# Reshaping a minibinder for the ribonuclease P protein

The target is the protein component of bacterial ribonuclease P: MPWTKGQLLWVRTGREPGGVVFVLRKRLGKAVLRNRLKRRLRHACRELELPAEDSLVVLAQAPAAHSSFQRLREELAHLVASLQAEERVL

The starting minibinder is: SEKEKAIKRVISILKRTADEVKEGAKGKKLSEKEKEILRKIADAAVDTMKALQKEVDGTESDIEYQLLAIALYEAAYLKNLIKAILRSN

Co-folded model of the target and the binder:
């Protein structure tokens, strides 16, 4: 599966049984900033209430480090919905 | 590039290993020897995740970043799969 791309995040499906992996490179920012971003992404993922068997790879892009939680949450929700729509067509 | 090919090979190995683990544990009670083998594989998957994160942190290549993310996911998947199998046995 190719990446589904946003300005802040790229996502793709993983394999069943599920799980979510967040990937952040060091040049996104200092460790404090990267840890905060990871926590925010984890919270946003929990708000989506994904089925337990769903899996997701979330790749952070540079603008994500300085974006608001609301923007991260909204983009993540949009990208996941796009992935799920693609799976229904197949 | 040779780095991209190496990362793709790591992805393939991790996926194949996970498939073999799933098939080998399907519908059976595992022996203590089999459980110990799975624990060693999970430990190796964790070591692989640590190595891949170092590569993620060091790369300047967007293509490598994307491939490493996939590899990291596959290693985490393998670790989590084994832990789930061990919990159910």
């Amino acid at each position: 599966m190719p990446w589904t791309k946003g300005q802040l995040l790229w996502v793709r499906t993983g394999r069943e049984p599920g799980g979510v992996v967040f990937v952040l490179r060091k040049r996104l920012g200092k460790a404090v900033l990267r840890n905060r971003l990871k926590r925010r992404l984890r919270h946003a993922c929990r708000e989506l209430e994904l089925p337990a068997e769903d899996s997701l790879v979330v790749l952070a892009q540079a603008p994500a480090a300085h974006s608001s939680f609301q923007r991260l949450r909204e983009e993540l929700a949009h990208l996941v919905a796009s992935l799920q729509a693609e799976e229904r067509v197949l | 590039s040779e780095k991209e090919k190496a990362i793709k090979r790591v992805i393939s190995i991790l996926k194949r290993t996970a498939d073999e683990v799933k098939e080998g544990a399907k519908g059976k009670k595992l022996s203590e020897k089999e459980k110990e083998i799975l624990r060693k594989i999970a430990d190796a998957a964790v070591d692989t995740m640590k190595a891949l994160q170092k590569e993620v942190d060091g790369t300047e290549s967007d293509i490598e970043y994307q491939l490493l993310a996939i590899a990291l996911y596959e290693a985490a998947y393998l670790k989590n799969l084994i832990k789930a199998i061990l919990r159910s046995n």

All structures and binding outcomes here are computational predictions, and none has been measured.

## The binder's helices 2 and 3

The first variant pairs Q66N with Y77V, both in helix 3. Binder Gln66 rests against target Trp3 and Trp10, while Tyr77 lies along target Arg15, Glu16 and Pro17 and hydrogen-bonds to the Glu16 backbone. For this variant, predicted affinity declines, so the starting design remains the baseline.

Asn66 trades target Trp3 for Leu59, and Val77 reaches only Glu16, without the hydrogen bond. The shorter side chains probably cover the target less well, though either swap could be responsible.

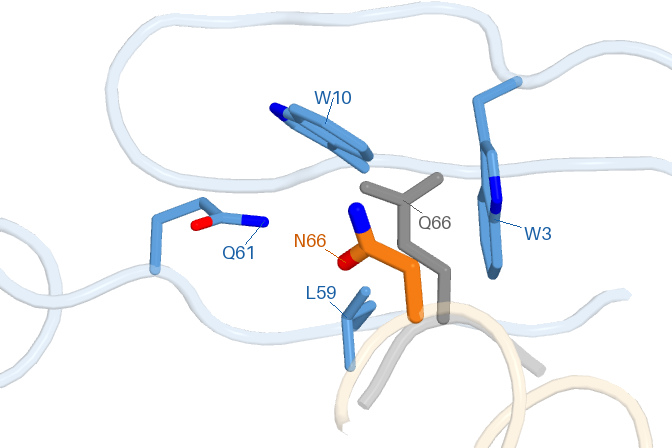
Q66N, with the old side chain gray, the new one orange, and target Trp3, Trp10, Leu59 and Gln61 blue. Each close-up shows one of several predicted models, with close polar atoms joined by dashes; the text follows the consensus of the predictions, so the two can differ.

Next come V56L and Y73E. Binder Val56, in helix 2, touches target Val23 and Arg25. Tyr73, in helix 3, contacts target Gly14, Val21 and Val57 and hydrogen-bonds to Ser55 and the Arg15 backbone. Per the model, binding moves sharply downward.

No reliable bound arrangement emerges. Placing a charge beside the target's valines may be costly, but the larger Leu56 could also interfere.

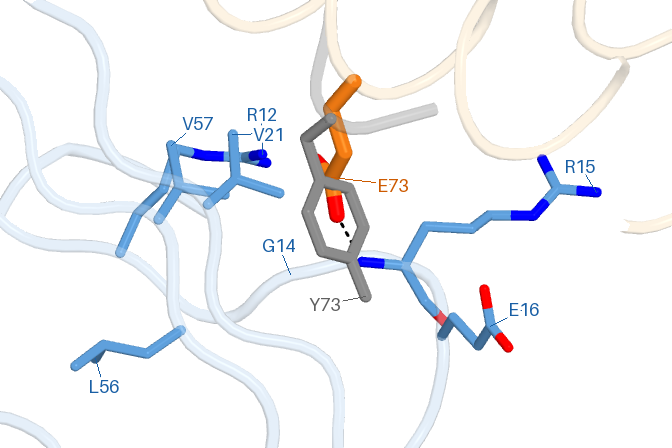
Y73E among target residues including Gly14, Arg15, Val21 and Val57.

I63E changes a helix 3 residue that has no lasting contact with the target. Checked in silico, it looks like a wash and is not kept. Glu63 also stays clear of the target, which probably explains why its charge is tolerated.

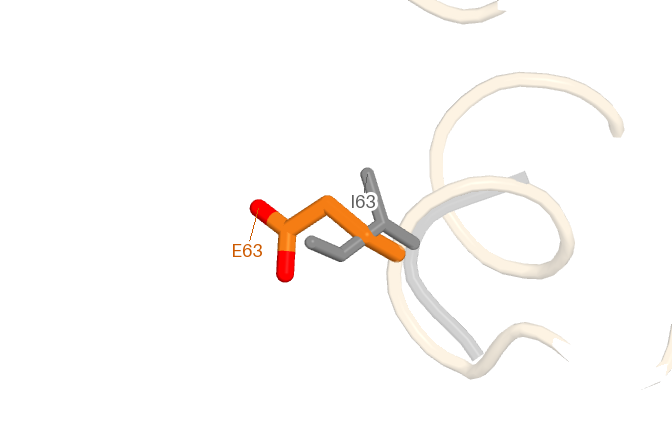
I63E, with no target residue near enough to draw.

D57E lengthens an acidic residue in helix 2 that touches target Lys26 and hydrogen-bonds to its backbone. The model reports essentially unaltered binding, and Asp57 stays. Glu57 still meets Lys26, with a hydrogen bond between the two backbones, so either acid seems to suit this positive neighbour.

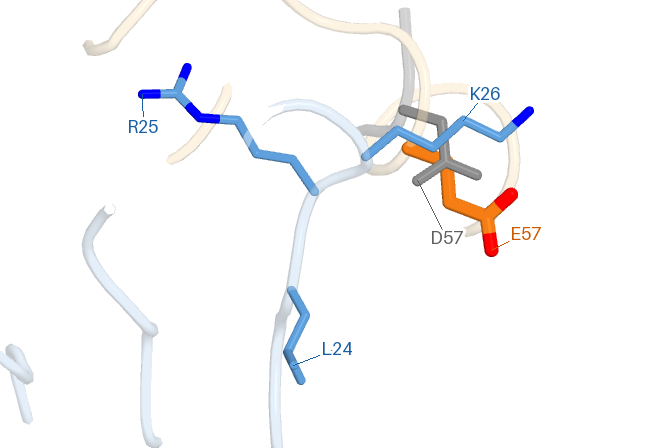
D57E beside target Leu24, Arg25 and Lys26.

## Around the target's Arg15 and Arg12

D19L and K22A remove charges from helix 1, where Asp19 forms a salt bridge with target Arg15 and Lys22 grazes target Glu16. The binder ends up with worse predicted binding.

Neither new residue holds a contact, and binder Glu74 also loses its salt bridge to Arg15. Stripping that arginine of its acidic partners is a likely cause, although the swaps are not tested separately.

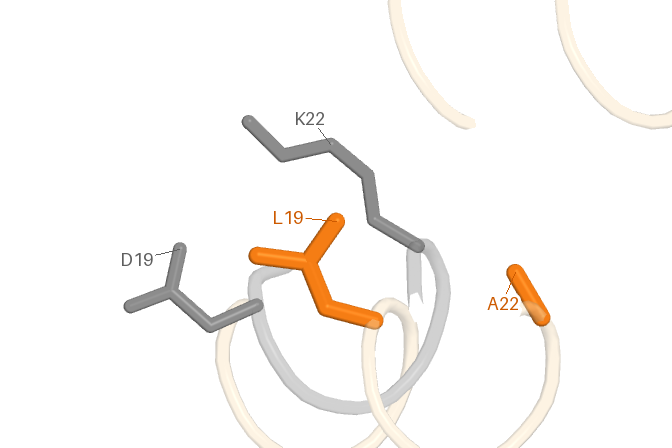
D19L and K22A, with the old binder laid onto the new pose and no target residue near enough to draw.

Q66E and I70E add acids to helix 3. Binder Gln66 touches target Trp3 and Trp10, and Ile70 touches target Trp3 and Arg12. For this variant, computed affinity declines.

Glu66 keeps both tryptophans, while Glu70 gains a salt bridge to Arg12 but leaves Trp3. Binder Tyr73 also lets go of target Ser55. The new bridge may not repay the lost contacts and the cost of drawing charges out of water.

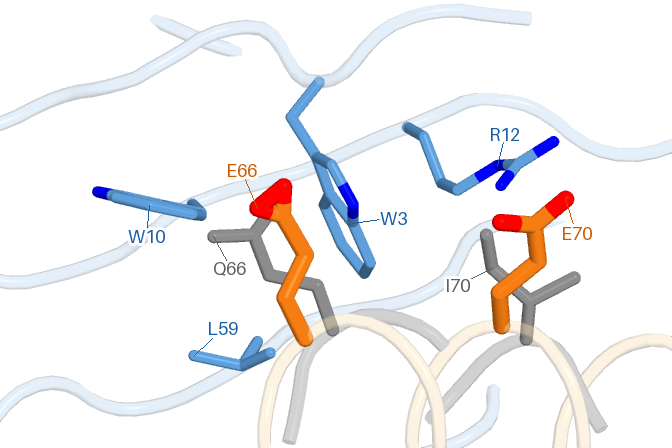
Q66E and I70E with target Trp3, Trp10, Arg12 and Leu59.

## Helix 1 and the loop after helix 2

K8E in helix 1 comes with G58P in the loop. Neither original residue makes steady contact with the target. In silico, this looks like a major upgrade, and both swaps enter the baseline.

Glu8 and Pro58 make no steady contact either. Elsewhere, binder Asp57 now bonds backbone to backbone with target Lys26, Thr59 meets target Arg25, and Asn80 hydrogen-bonds to the backbone of target Gly18. Proline may stiffen the loop in a useful shape, and glutamate may complement the target's overall positive charge, but their effects cannot be separated.

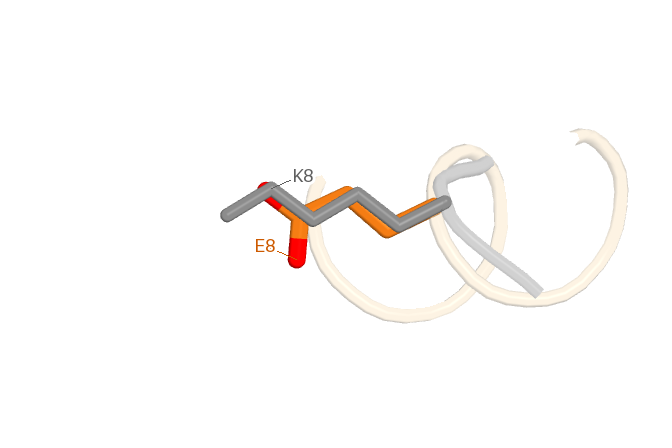
K8E, with no target residue close enough to show.

## Around the target's Val23

A69G removes the methyl group that helix 3 sets against target Trp3 and Val23. Relative to the new baseline, modelled binding moves downward.

Gly69 only brushes target Val23 and Val57, and binder Asn80 loses its bond to target Gly18. Glycine probably leaves a small gap and may loosen the helix.

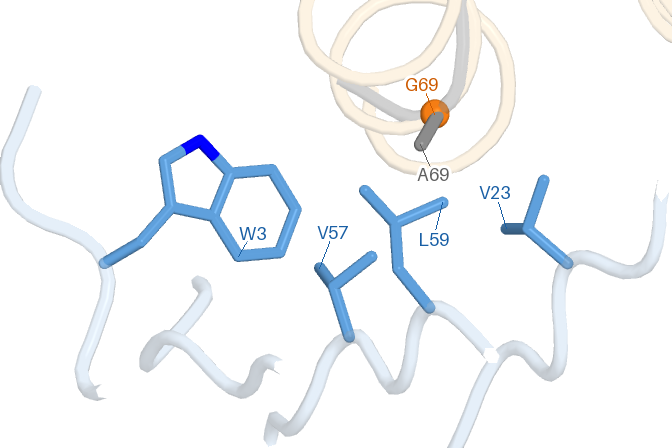
A69G with target Trp3, Val23, Val57 and Leu59.

Y65I replaces a helix 3 tyrosine that leans on target Arg25 and Leu59 and hydrogen-bonds to the target backbone at Val23, Arg25 and Ala60. The model reports severely impaired binding.

Ile65 still touches Arg25 and Leu59, but its side chain cannot form hydrogen bonds. The bond from binder Asp57 to target Lys26 also disappears. Nonpolar contact alone seems insufficient here.

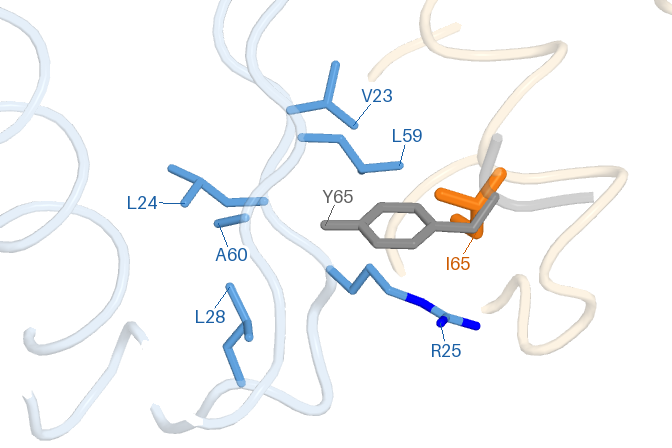
Y65I among target residues including Val23, Arg25, Leu59 and Ala60.

A69L enlarges the binder alanine that faces target Trp3 and Val23. The binder ends up with far worse predicted binding, and the model cannot place it on the target with confidence. Taken with the glycine variant, this suggests a space that fits a methyl group but not a leucine.

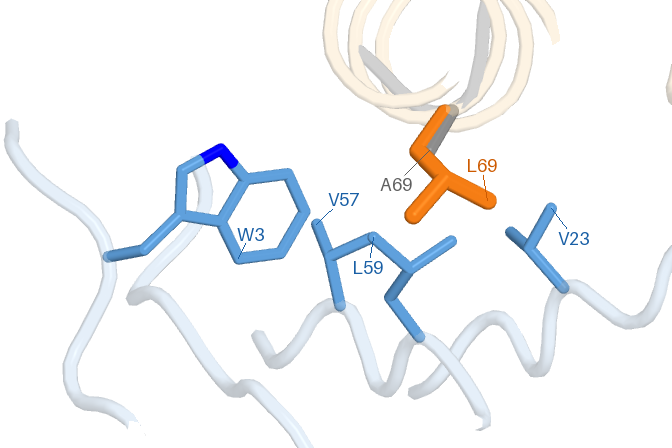
A69L laid onto the earlier design's pose, with target Trp3, Val23, Val57 and Leu59.

## The target's positive side chains

D19E lengthens the binder acid paired with target Arg15, while I70K replaces the isoleucine against target Trp3 and Arg12. For this variant, predicted affinity declines.

Glu19 loses the salt bridge. Lys70 keeps both neighbours but brings a positive charge close to Arg12. Poorer bridge geometry, repulsion or both could account for the decline.

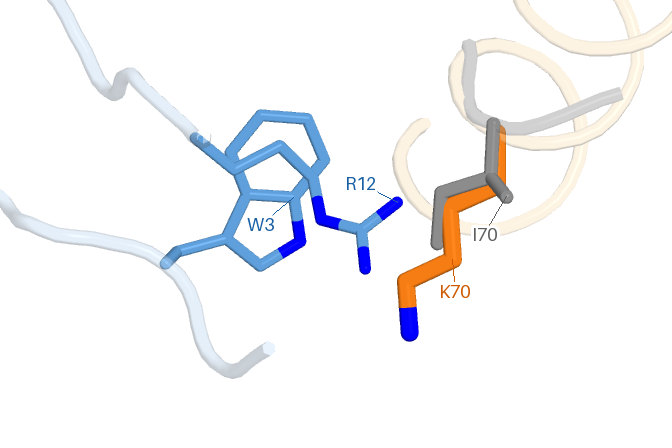
I70K beside target Trp3 and Arg12.

D57R reverses the charge of the binder residue that touches target Lys26 and shares a backbone hydrogen bond with it. Per the model, binding moves steeply downward.

Arg57 retains both interactions, although binder Tyr73 and Tyr77 lose contacts with target Arg15. Since glutamate is tolerated at this position, repulsion from the target's Arg25, Lys26 and Arg27 is a plausible cause.

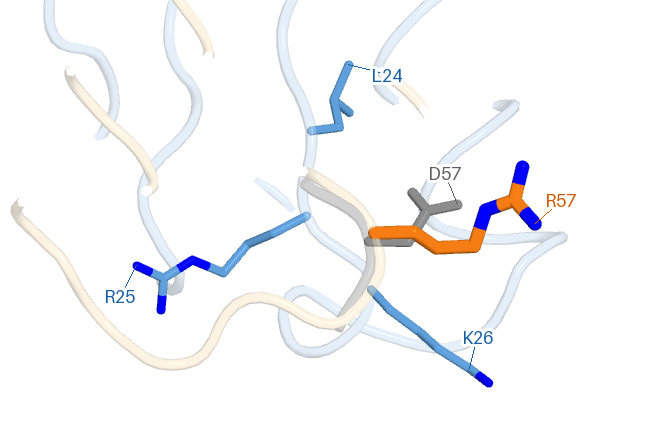
D57R with target Leu24, Arg25 and Lys26.

K15E reverses a charge in helix 1, where the baseline's Lys15 only skims target Arg15. Checked in silico, it looks like a major downgrade.

Glu15 forms a salt bridge with Arg15, but the binder shifts on the target. Despite new contacts elsewhere, binder Val56 leaves target Val23 and Arg25, and Asp57 loses its bond to target Lys26. The added attraction may pull the binder out of a better overall fit.

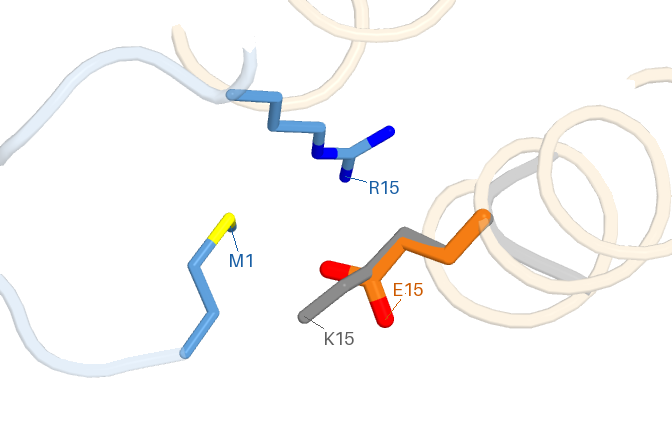
K15E with target Met1 and Arg15, the old binder laid onto the new pose.

## The tyrosines of helix 3

Y73G removes a side chain that, in the baseline, contacts target Gly14, Gly18, Val21 and Val57 and hydrogen-bonds to Ser55 and the Arg15 backbone. The model reports improved binding, and the swap joins the baseline.

Gly73 hardly reaches target Val57, but binder Asn80 now rests on target Pro17 and hydrogen-bonds to its backbone. Removing the ring may let this target loop settle against the helix, without the charge that Y73E introduces.

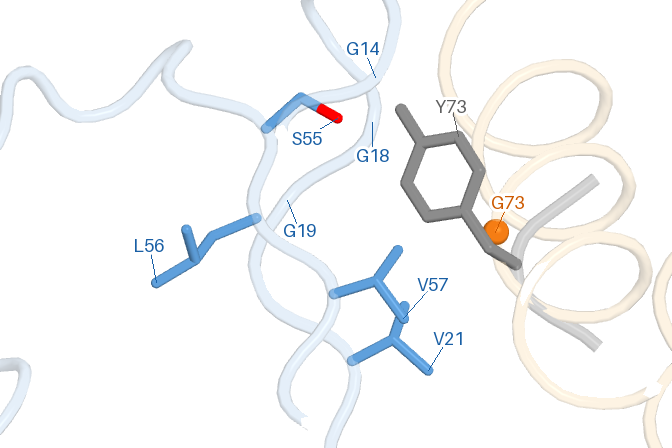
Y73G among target residues including Gly14, Gly18, Val21, Ser55 and Val57.

Y65I now comes with L72H. Binder Tyr65 hydrogen-bonds to the target backbone at Val23, Arg25 and Ala60, and Leu72 touches Val23. The binder ends up with far worse predicted binding.

Ile65 again lacks those bonds, His72 meets target Val21 instead of Val23, and binder Glu60 loses a salt bridge to target Arg27. Y65I alone is very damaging on the earlier baseline, so the histidine's share is unclear.

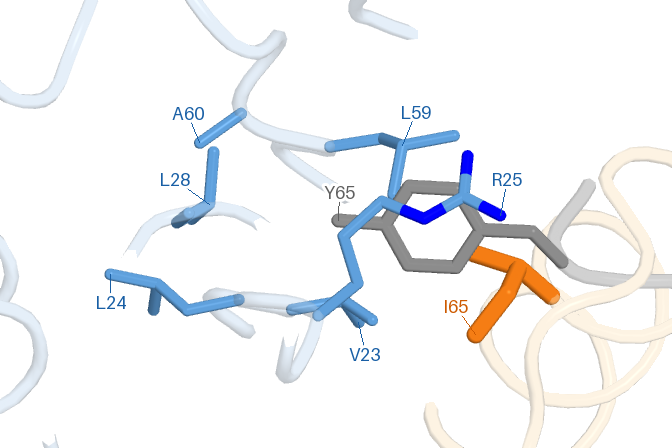
Y65I with nearby target residues including Val23, Arg25, Leu59 and Ala60.

Y65F removes only the hydroxyl with which binder Tyr65 bonds to the target backbone. For this variant, predicted affinity declines sharply.

Phe65 keeps the ring contacts with target Val23, Arg25 and Leu59, but the hydrogen bonds vanish, as does one from the backbone of binder Glu60 to Arg25. This points to the hydroxyl as the feature that both phenylalanine and isoleucine are missing.

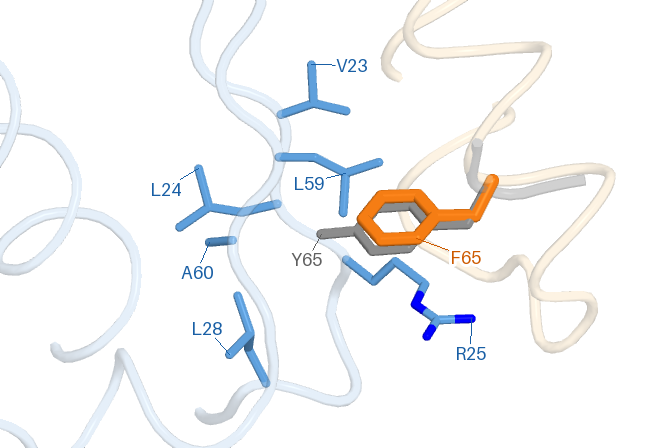
Y65F among target residues including Val23, Arg25, Leu59 and Ala60.

## The whole interface

The best design carries K8E, G58P and Y73G, and is predicted to bind far better than the start, with a confidently modelled interface: SEKEKAIERVISILKRTADEVKEGAKGKKLSEKEKEILRKIADAAVDTMKALQKEVDPTESDIEYQLLAIALGEAAYLKNLIKAILRSN

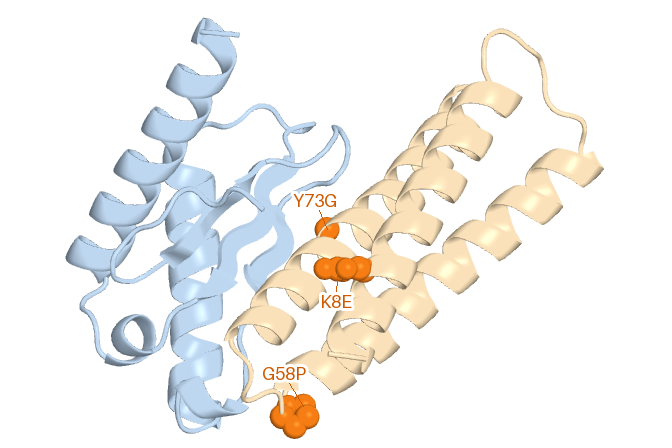
The final complex, with the target pale blue, the binder pale orange, and side chains that differ from the start as orange spheres.

The predictions favor a binder anchored by helix 3, with Tyr65 offering both a ring and a hydroxyl to the target around Val23, Arg25 and Ala60. Binder position 69 prefers alanine to glycine or leucine, and position 73 does better with glycine than with tyrosine. The binder's nonpolar Val56, Ile70 and Leu72, with neutral Gln66, cover target Val23, Trp3 and Trp10, while its Tyr77 and Asn80 hold the target loop from Arg15 to Gly18. None of these supporting positions is tested alone.

The predictions also favor acids facing the target's positive side chains: binder Asp19 and Glu74 at Arg15, Asp57 or a glutamate at Lys26, and Glu60 and Asp62 around Arg25 and Arg27. Binder Glu8 and Pro58 are best kept together, even without steady contacts of their own. The changes to avoid are losing the hydroxyl at 65, crowding 69, placing positive charge at 57 and possibly 70, and adding a salt bridge at the expense of the existing fit.